User: The target is the bacterial iron transport protein FeoA: MNLLTAPINTPLKIIKVKMEGIQERQLSNMGFVTESEIMIISESSGNLIVNVKDCRVAIGKEIAQKIVVRTK
The starting design is a 94-residue minibinder: SLPRKSVIILLAGPPGPGFIEYGVAMYKLLLELLEKAKSEEELMRLAEEELKDEKNEGFKEFFKFVAKHEFKTGRYKKVSVEEYEKYLRELFEN

The predicted pose of the binder on its target:
């Protein structure tokens, strides 16, 4: 499922990140990679605050739409 | 127990040229408003005033959302602007 539609405060697993090249590498350095655990802490109008790899990251809708997850 | 990481990384959109510089400027503004505001209502007014000339409504909404969240979760110690920039460069240049 798209991260924007995923349940808040629920352990999720990243299946795919729909980014390529340098942007994919940069997000990878922050833990946005396949098999990483992610949890949505807060949501408003497509903007998310997530925990990923022991980091807090605020992401906009454009990024969130490109992250495919599943519940654990 | 030990404090959680106090830094919050701001990714309004996919990284591009100037991402670090824009991220540092955004973080600096966030810290200034969080220190100045005495209530959530005041924080929102200050953010709107600072961003009134910003034409990207999506960015304005993103910034206000983050500011509100950080205001509510004020238990996290904020790192300096200099420390934030150093952290971003370590993540995005390596």
């Amino acid at each position: 499922m798209n991260l924007l539609t995923a349940p808040i405060n629920t352990p999720l697993k990243i299946i795919k990140v729909k980014m390529e090249g340098i942007q994919e590498r940069q997000l990878s350095n922050m833990g946005f990679v396949t098999e990483s655990e992610i949890m949505i802490i807060s949501e408003s109008s497509g903007n998310l605050i997530v925990n990923v790899k022991d980091c807090r990251v605020a992401i906009g809708k454009e990024i969130a739409q490109k992250i495919v997850v599943r519940t654990k | 127990s030990l404090p959680r990481k106090s830094v919050i990384i701001l990714l309004a959109g996919p990284p591009g040229p100037g991402f670090i510089e824009y991220g540092v400027a955004m973080y600096k503004l966030l810290l200034e408003l969080l220190e100045k505001a005495k209530s959530e209502e005041e924080l929102m007014r200050l953010a709107e005033e600072e961003l009134k000339d910003e034409k990207n409504e999506g960015f304005k909404e993103f910034f206000k959302f983050v500011a509100k969240h950080e205001f509510k979760t004020g238990r996290y110690k904020k790192v300096s602007v200099e420390e934030y920039e150093k952290y971003l460069r370590e993540l995005f240049e390596n």
Where does it sit?

Model: Every structure and outcome here is predicted, not measured. The binder's I9 and L11 form a strand that pairs with the target's backbone at R56, A58 and G60. From the binder's third helix, F62 and F65 cover the target's sheet around N47, while binder P15 and F92 meet the target helix bearing Q26.

User: What does the mutant with F62V and F92N do?

Model: The predicted effect is negative. The binder's F62 spans target N47, A58, I59 and G60, whereas valine reaches only N47. Binder N92 hydrogen-bonds to target Q26 but gives up the ring's packing against Q26 and M30. Either loss could matter.

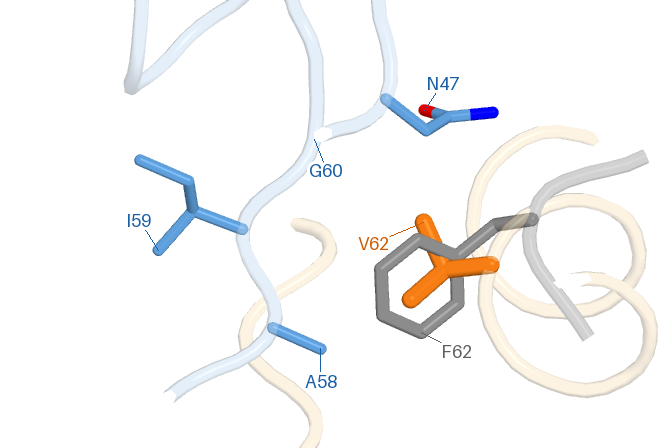
F62V is shown with the old side chain gray, the new one orange, and target N47, A58, I59 and G60 blue. Dashes in these pictures mark polar contacts in a single prediction; the text follows the consensus of the predictions, so the two can differ.

User: And G13H with F19M?

Model: The predicted effect is positive, making this the best design so far. In a binder loop, G13 grazes target I63, and histidine also brushes E62. Position 19, in the first helix, makes no lasting contact. Binder K5 gains a backbone hydrogen bond with target D54, but neither swap can be credited alone.

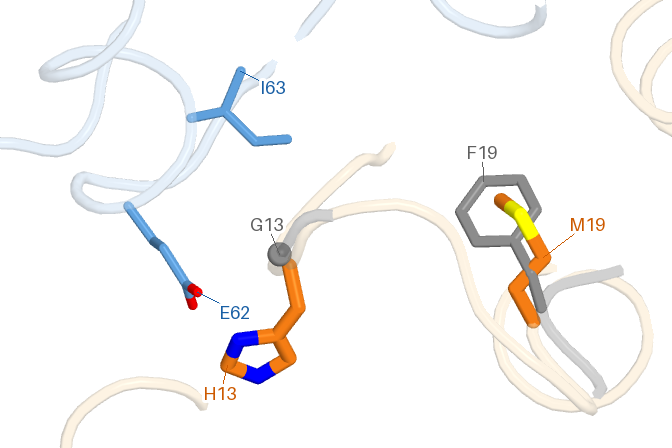
G13H and F19M are shown with target E62 and I63.

User: What about Y87W and F92H?

Model: Their predicted effect is negative. In the fourth helix, W87 reaches target M30, where tyrosine only skimmed C55. H92, however, loses phenylalanine's packing against target Q26 and M30, suggesting that a polar ring suits this patch less well.

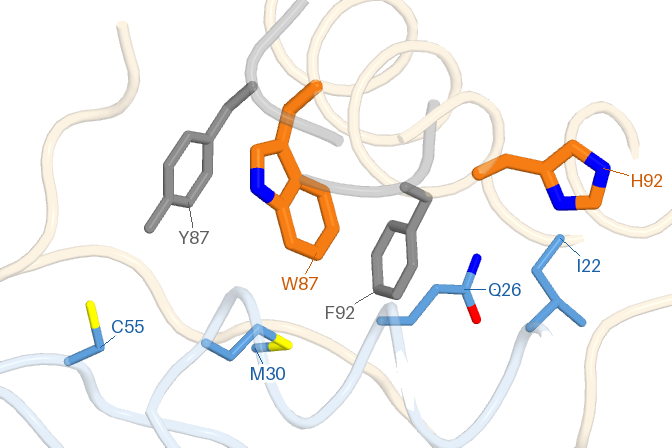
F92H and Y87W appear with target I22, Q26, M30 and C55.

User: How do K5M and V66E fare?

Model: The predicted effect is strongly negative, and the binder cannot be placed reliably. Beforehand, its K5 hydrogen-bonds to target D54 and R56, and its V66 lies just against A58. A charge near that nonpolar spot may be costly.

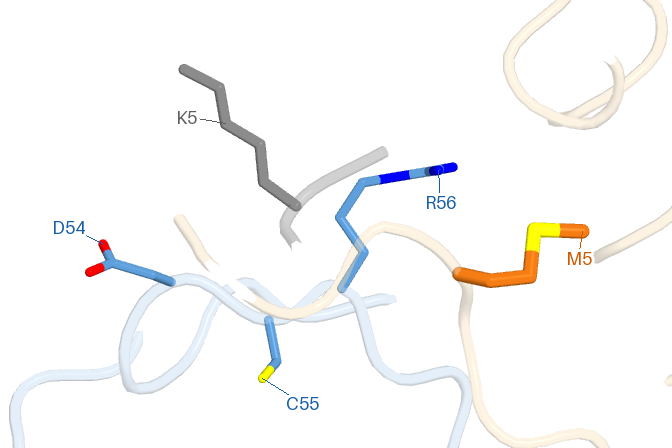
K5M is overlaid on the earlier pose beside target D54, C55 and R56.

User: What happens with L2S and F62T?

Model: This mutant has a strongly negative predicted effect. Binder position 2 has no stable contact either way. T62 hydrogen-bonds to target N47 and touches A58 but leaves I59 and G60, and binder L11 loses its backbone bond to G60. The ring may support the strand pairing.

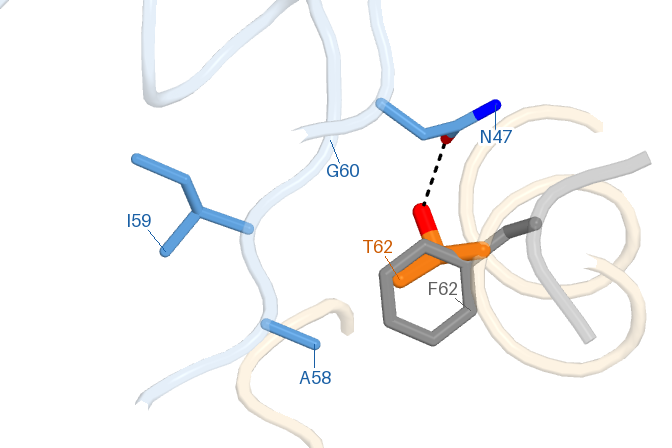
F62T is shown against target N47, A58, I59 and G60.

User: And V7D together with F62V?

Model: The predicted effect is negative. Binder D7 gains a backbone hydrogen bond to target R56, which valine only brushed, but V62 retains just target A58, and the binder shifts. A small side chain again seems a poor substitute for the ring.

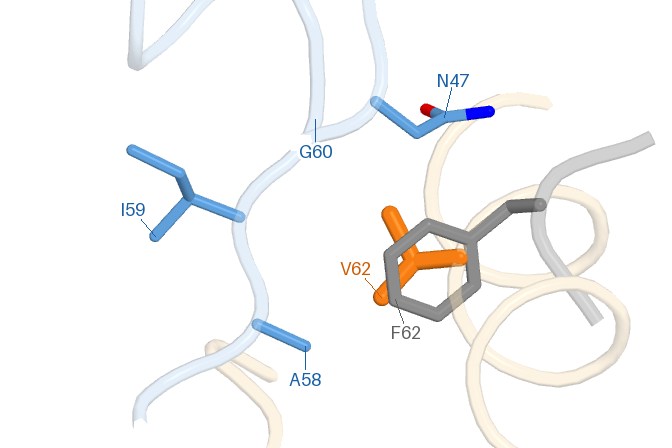
F62V appears beside target N47, A58, I59 and G60.

User: What do L2N and F65Y do?

Model: They have a negative predicted effect. Binder position 2 stays uninvolved. Y65 keeps the ring's contacts and adds hydrogen bonds to target S42 and E43, while binder K5 loses its backbone bond with target D54. The new bonds may not repay the cost of stripping water from the hydroxyl.

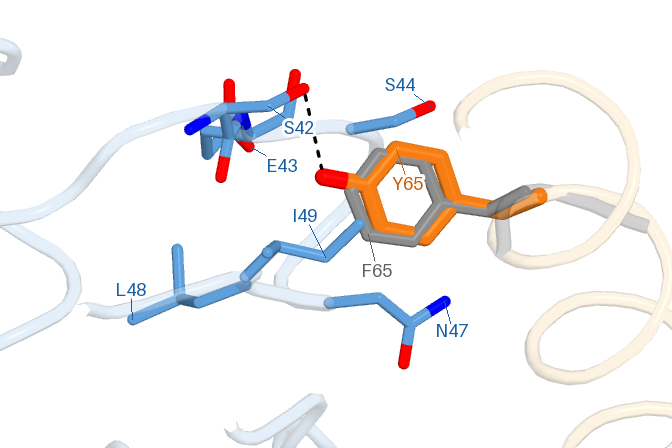
F65Y is shown with target S42, E43, S44, N47, L48 and I49.

User: How about K5Y and V66Y?

Model: The predicted effect is strongly negative. No dependable arrangement emerges to compare with K5's bonds to target D54 and R56, or V66's light touch on A58. Both mutants altering this pair of positions behave alike, so the cause remains ambiguous.

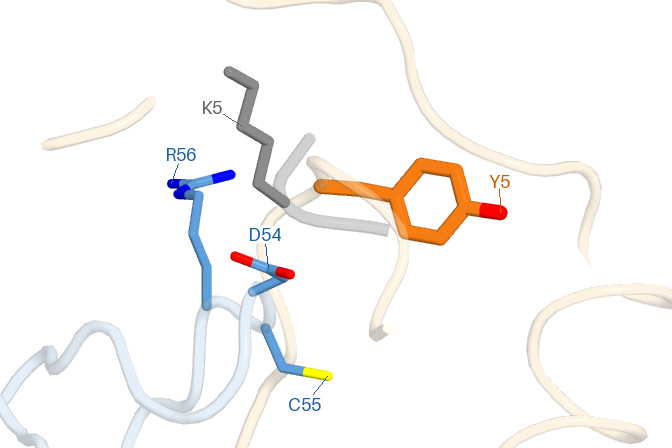
K5Y is superimposed on the earlier pose near target D54, C55 and R56.

User: And P15R with Y87F?

Model: Here the predicted effect is large and negative. Binder P15 rests against target Q26 and bonds through its backbone to Q23; arginine holds neither. Although F87 sits closer against target C55, binder L11 loses its bond to G60. Proline's rigidity may help shape the loop.

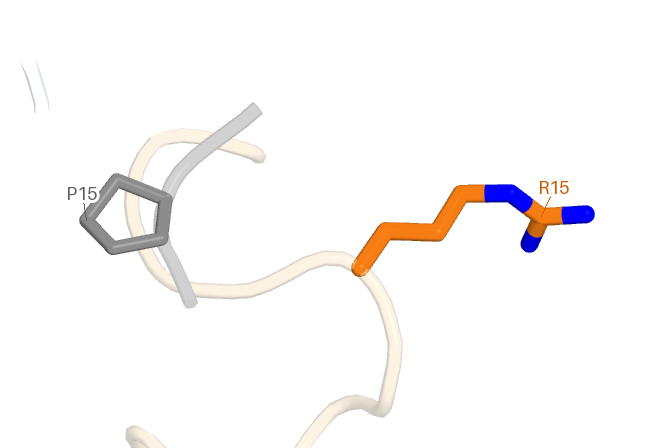
P15R is shown with the old binder laid onto the new pose and no target residue near enough to draw.

User: What comes of R4S and E70I?

Model: The predicted effect is positive, and both swaps join the best design so far. Binder R4 skims target D54, C55 and R56, and serine only D54. I70 drops glutamate's salt bridge to target R56, which now hydrogen-bonds with binder Y76. That change of partner may help, as might removing a positive charge near R56.

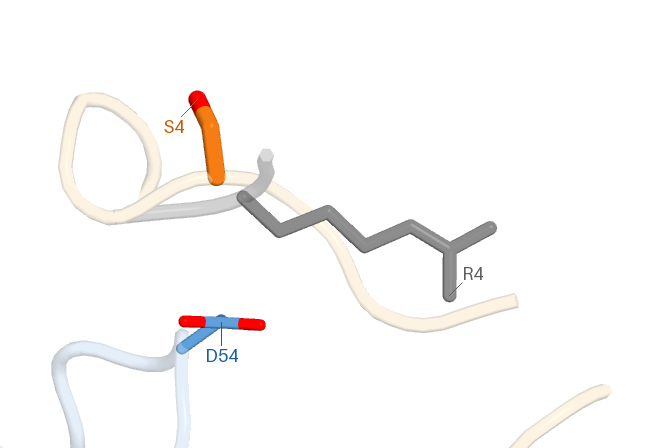
R4S appears next to target D54.

User: What about H13R and H69F?

Model: Together their predicted effect is negative. R13 replaces a hydrogen bond to target E62 with a salt bridge, and F69 extends from target I49 to I41 and S42. But binder Y76 loses its hold on target R56, which may outweigh those gains.

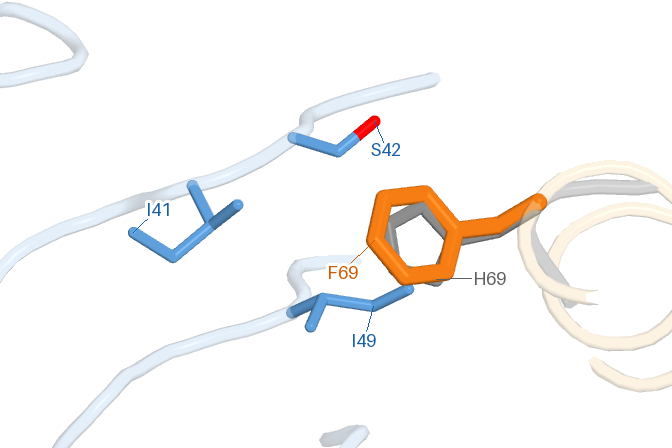
H69F is shown with target I41, S42 and I49.

User: And A12P with N56D?

Model: A positive predicted effect makes this mutant the best design so far. The contacts do not explain it: binder position 12 still just grazes target G60, and binder position 56 has no steady partner. Proline might stiffen the loop following the strand.

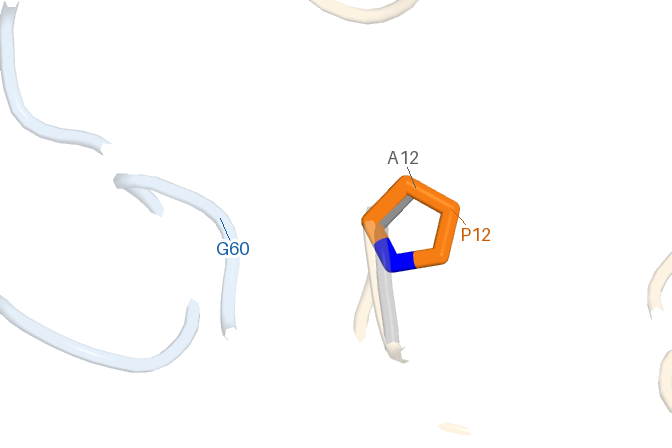
A12P appears beside target G60.

User: How do S4P and I8L compare?

Model: The predicted effect is about neutral, so neither swap is kept. Binder position 4 still skims target D54. L8 preserves isoleucine's contacts with target I49, R56 and A58 and adds V57, consistent with one aliphatic side chain standing in for another.

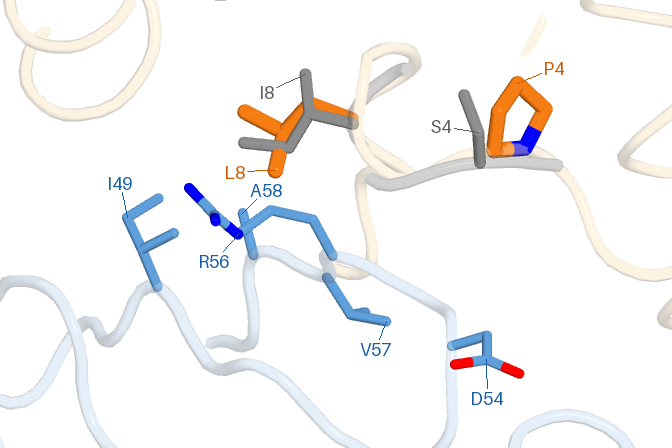
I8L and S4P are shown with target I49, D54, R56, V57 and A58.

User: What do V66L and L91Y do?

Model: The predicted effect is negative. L66, like valine, hardly reaches target A58. Y91 adds packing against target N29 and C55, but binder L11 loses target I59, and binder N94 its bond to R25. The extra bulk may disturb the fit.

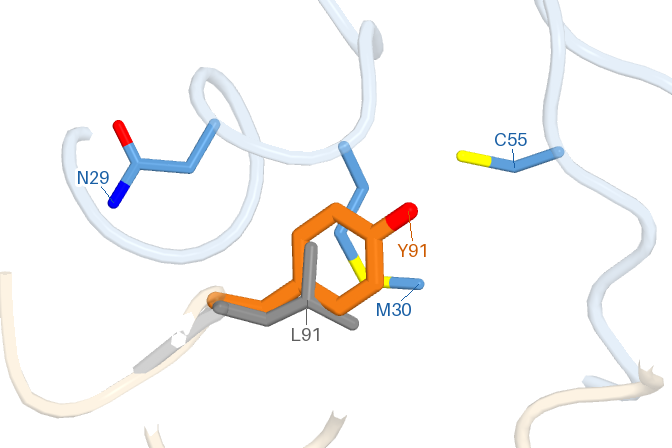
L91Y appears with target N29, M30 and C55.

User: And K5M with L91I?

Model: The predicted effect is roughly neutral, and the best design so far stands. M5 keeps lysine's contacts with target N51, D54 and C55, and I91 keeps leucine's with N29 and M30. This points to V66E as the likelier problem in the earlier K5M mutant, though the surrounding design has changed.

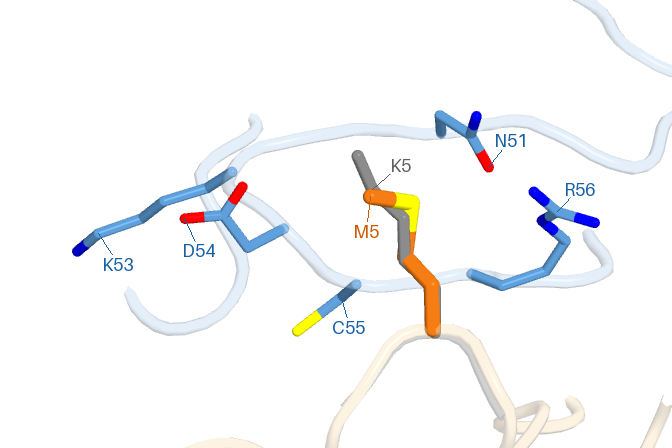
K5M is shown among target N51, K53, D54, C55 and R56.

User: What about K5R and I8R?

Model: This pair's predicted effect is strongly negative. Binder R5 brings its positive charge near target R56, while R8 abandons isoleucine's packing against I49 and A58. Binder I9 and Y76 both lose hydrogen bonds to R56. Repulsion and lost nonpolar contact probably contribute.

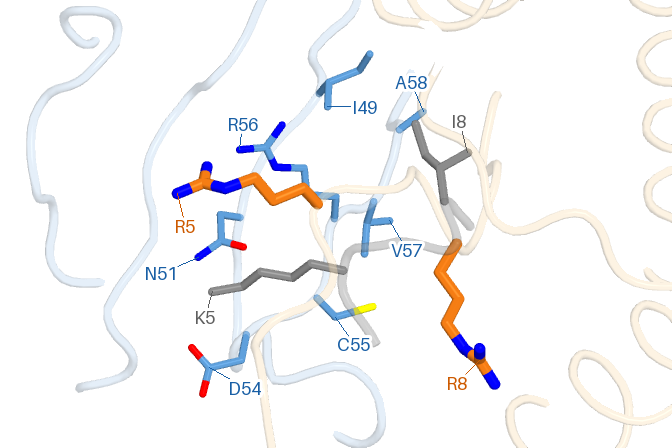
K5R and I8R appear with target residues including I49, D54, C55, R56 and A58.

User: How do F62W and Y76F fare?

Model: Their predicted effect is negative. Though larger, W62 keeps target N47 and A58 but loses I59 and G60. F76 lacks the hydroxyl to hydrogen-bond with target R56 and scarcely meets it. Either swap could be responsible.

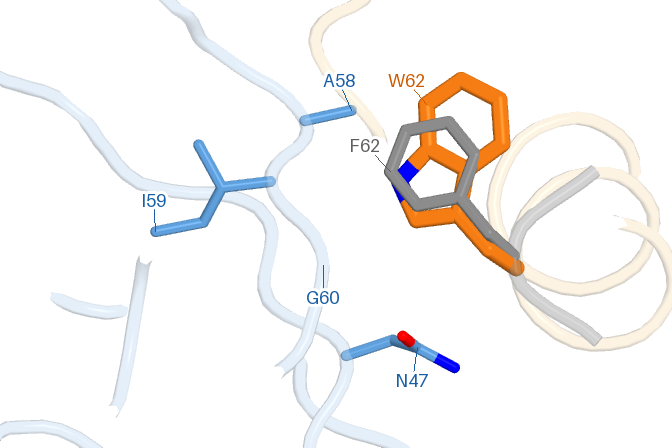
F62W is shown against target N47, A58, I59 and G60.

User: Which design is best overall?

Model: The one carrying R4S, A12P, G13H, F19M, N56D and E70I, which is predicted to be far better than the start and has a confidently modelled interface: SLPSKSVIILLPHPPGPGMIEYGVAMYKLLLELLEKAKSEEELMRLAEEELKDEKDEGFKEFFKFVAKHIFKTGRYKKVSVEEYEKYLRELFEN

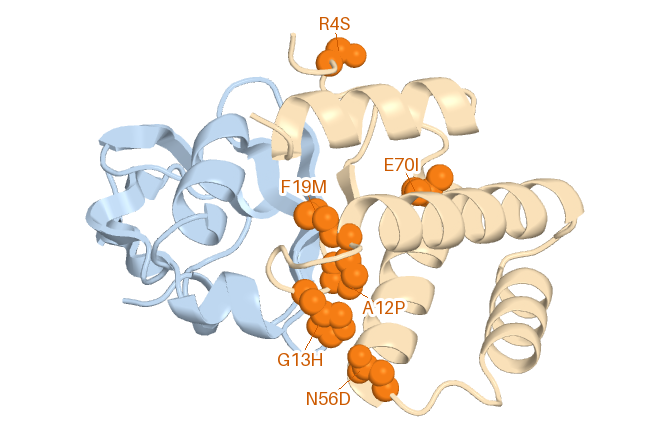
The whole complex shows the target pale blue, the binder pale orange, and side chains changed from the start as orange spheres.

User: What does this target want from a binder?

Model: The predictions favor a binder strand, through I9 and L11, paired with the target's backbone from R56 to G60 and flanked by nonpolar side chains. On the binder, that means isoleucine or leucine at 8 and 91, and phenylalanine at 62, 65 and 92. They also favor a loop with P12, H13 and P15, and a tyrosine at 76 to hydrogen-bond with target R56.

They disfavor smaller or larger replacements for binder F62, polar residues at 92, charge or bulk at 66, and arginines crowding target R56. An added hydrogen bond or salt bridge is no guarantee of improvement. Because the swaps come in pairs, each single-position preference remains an inference.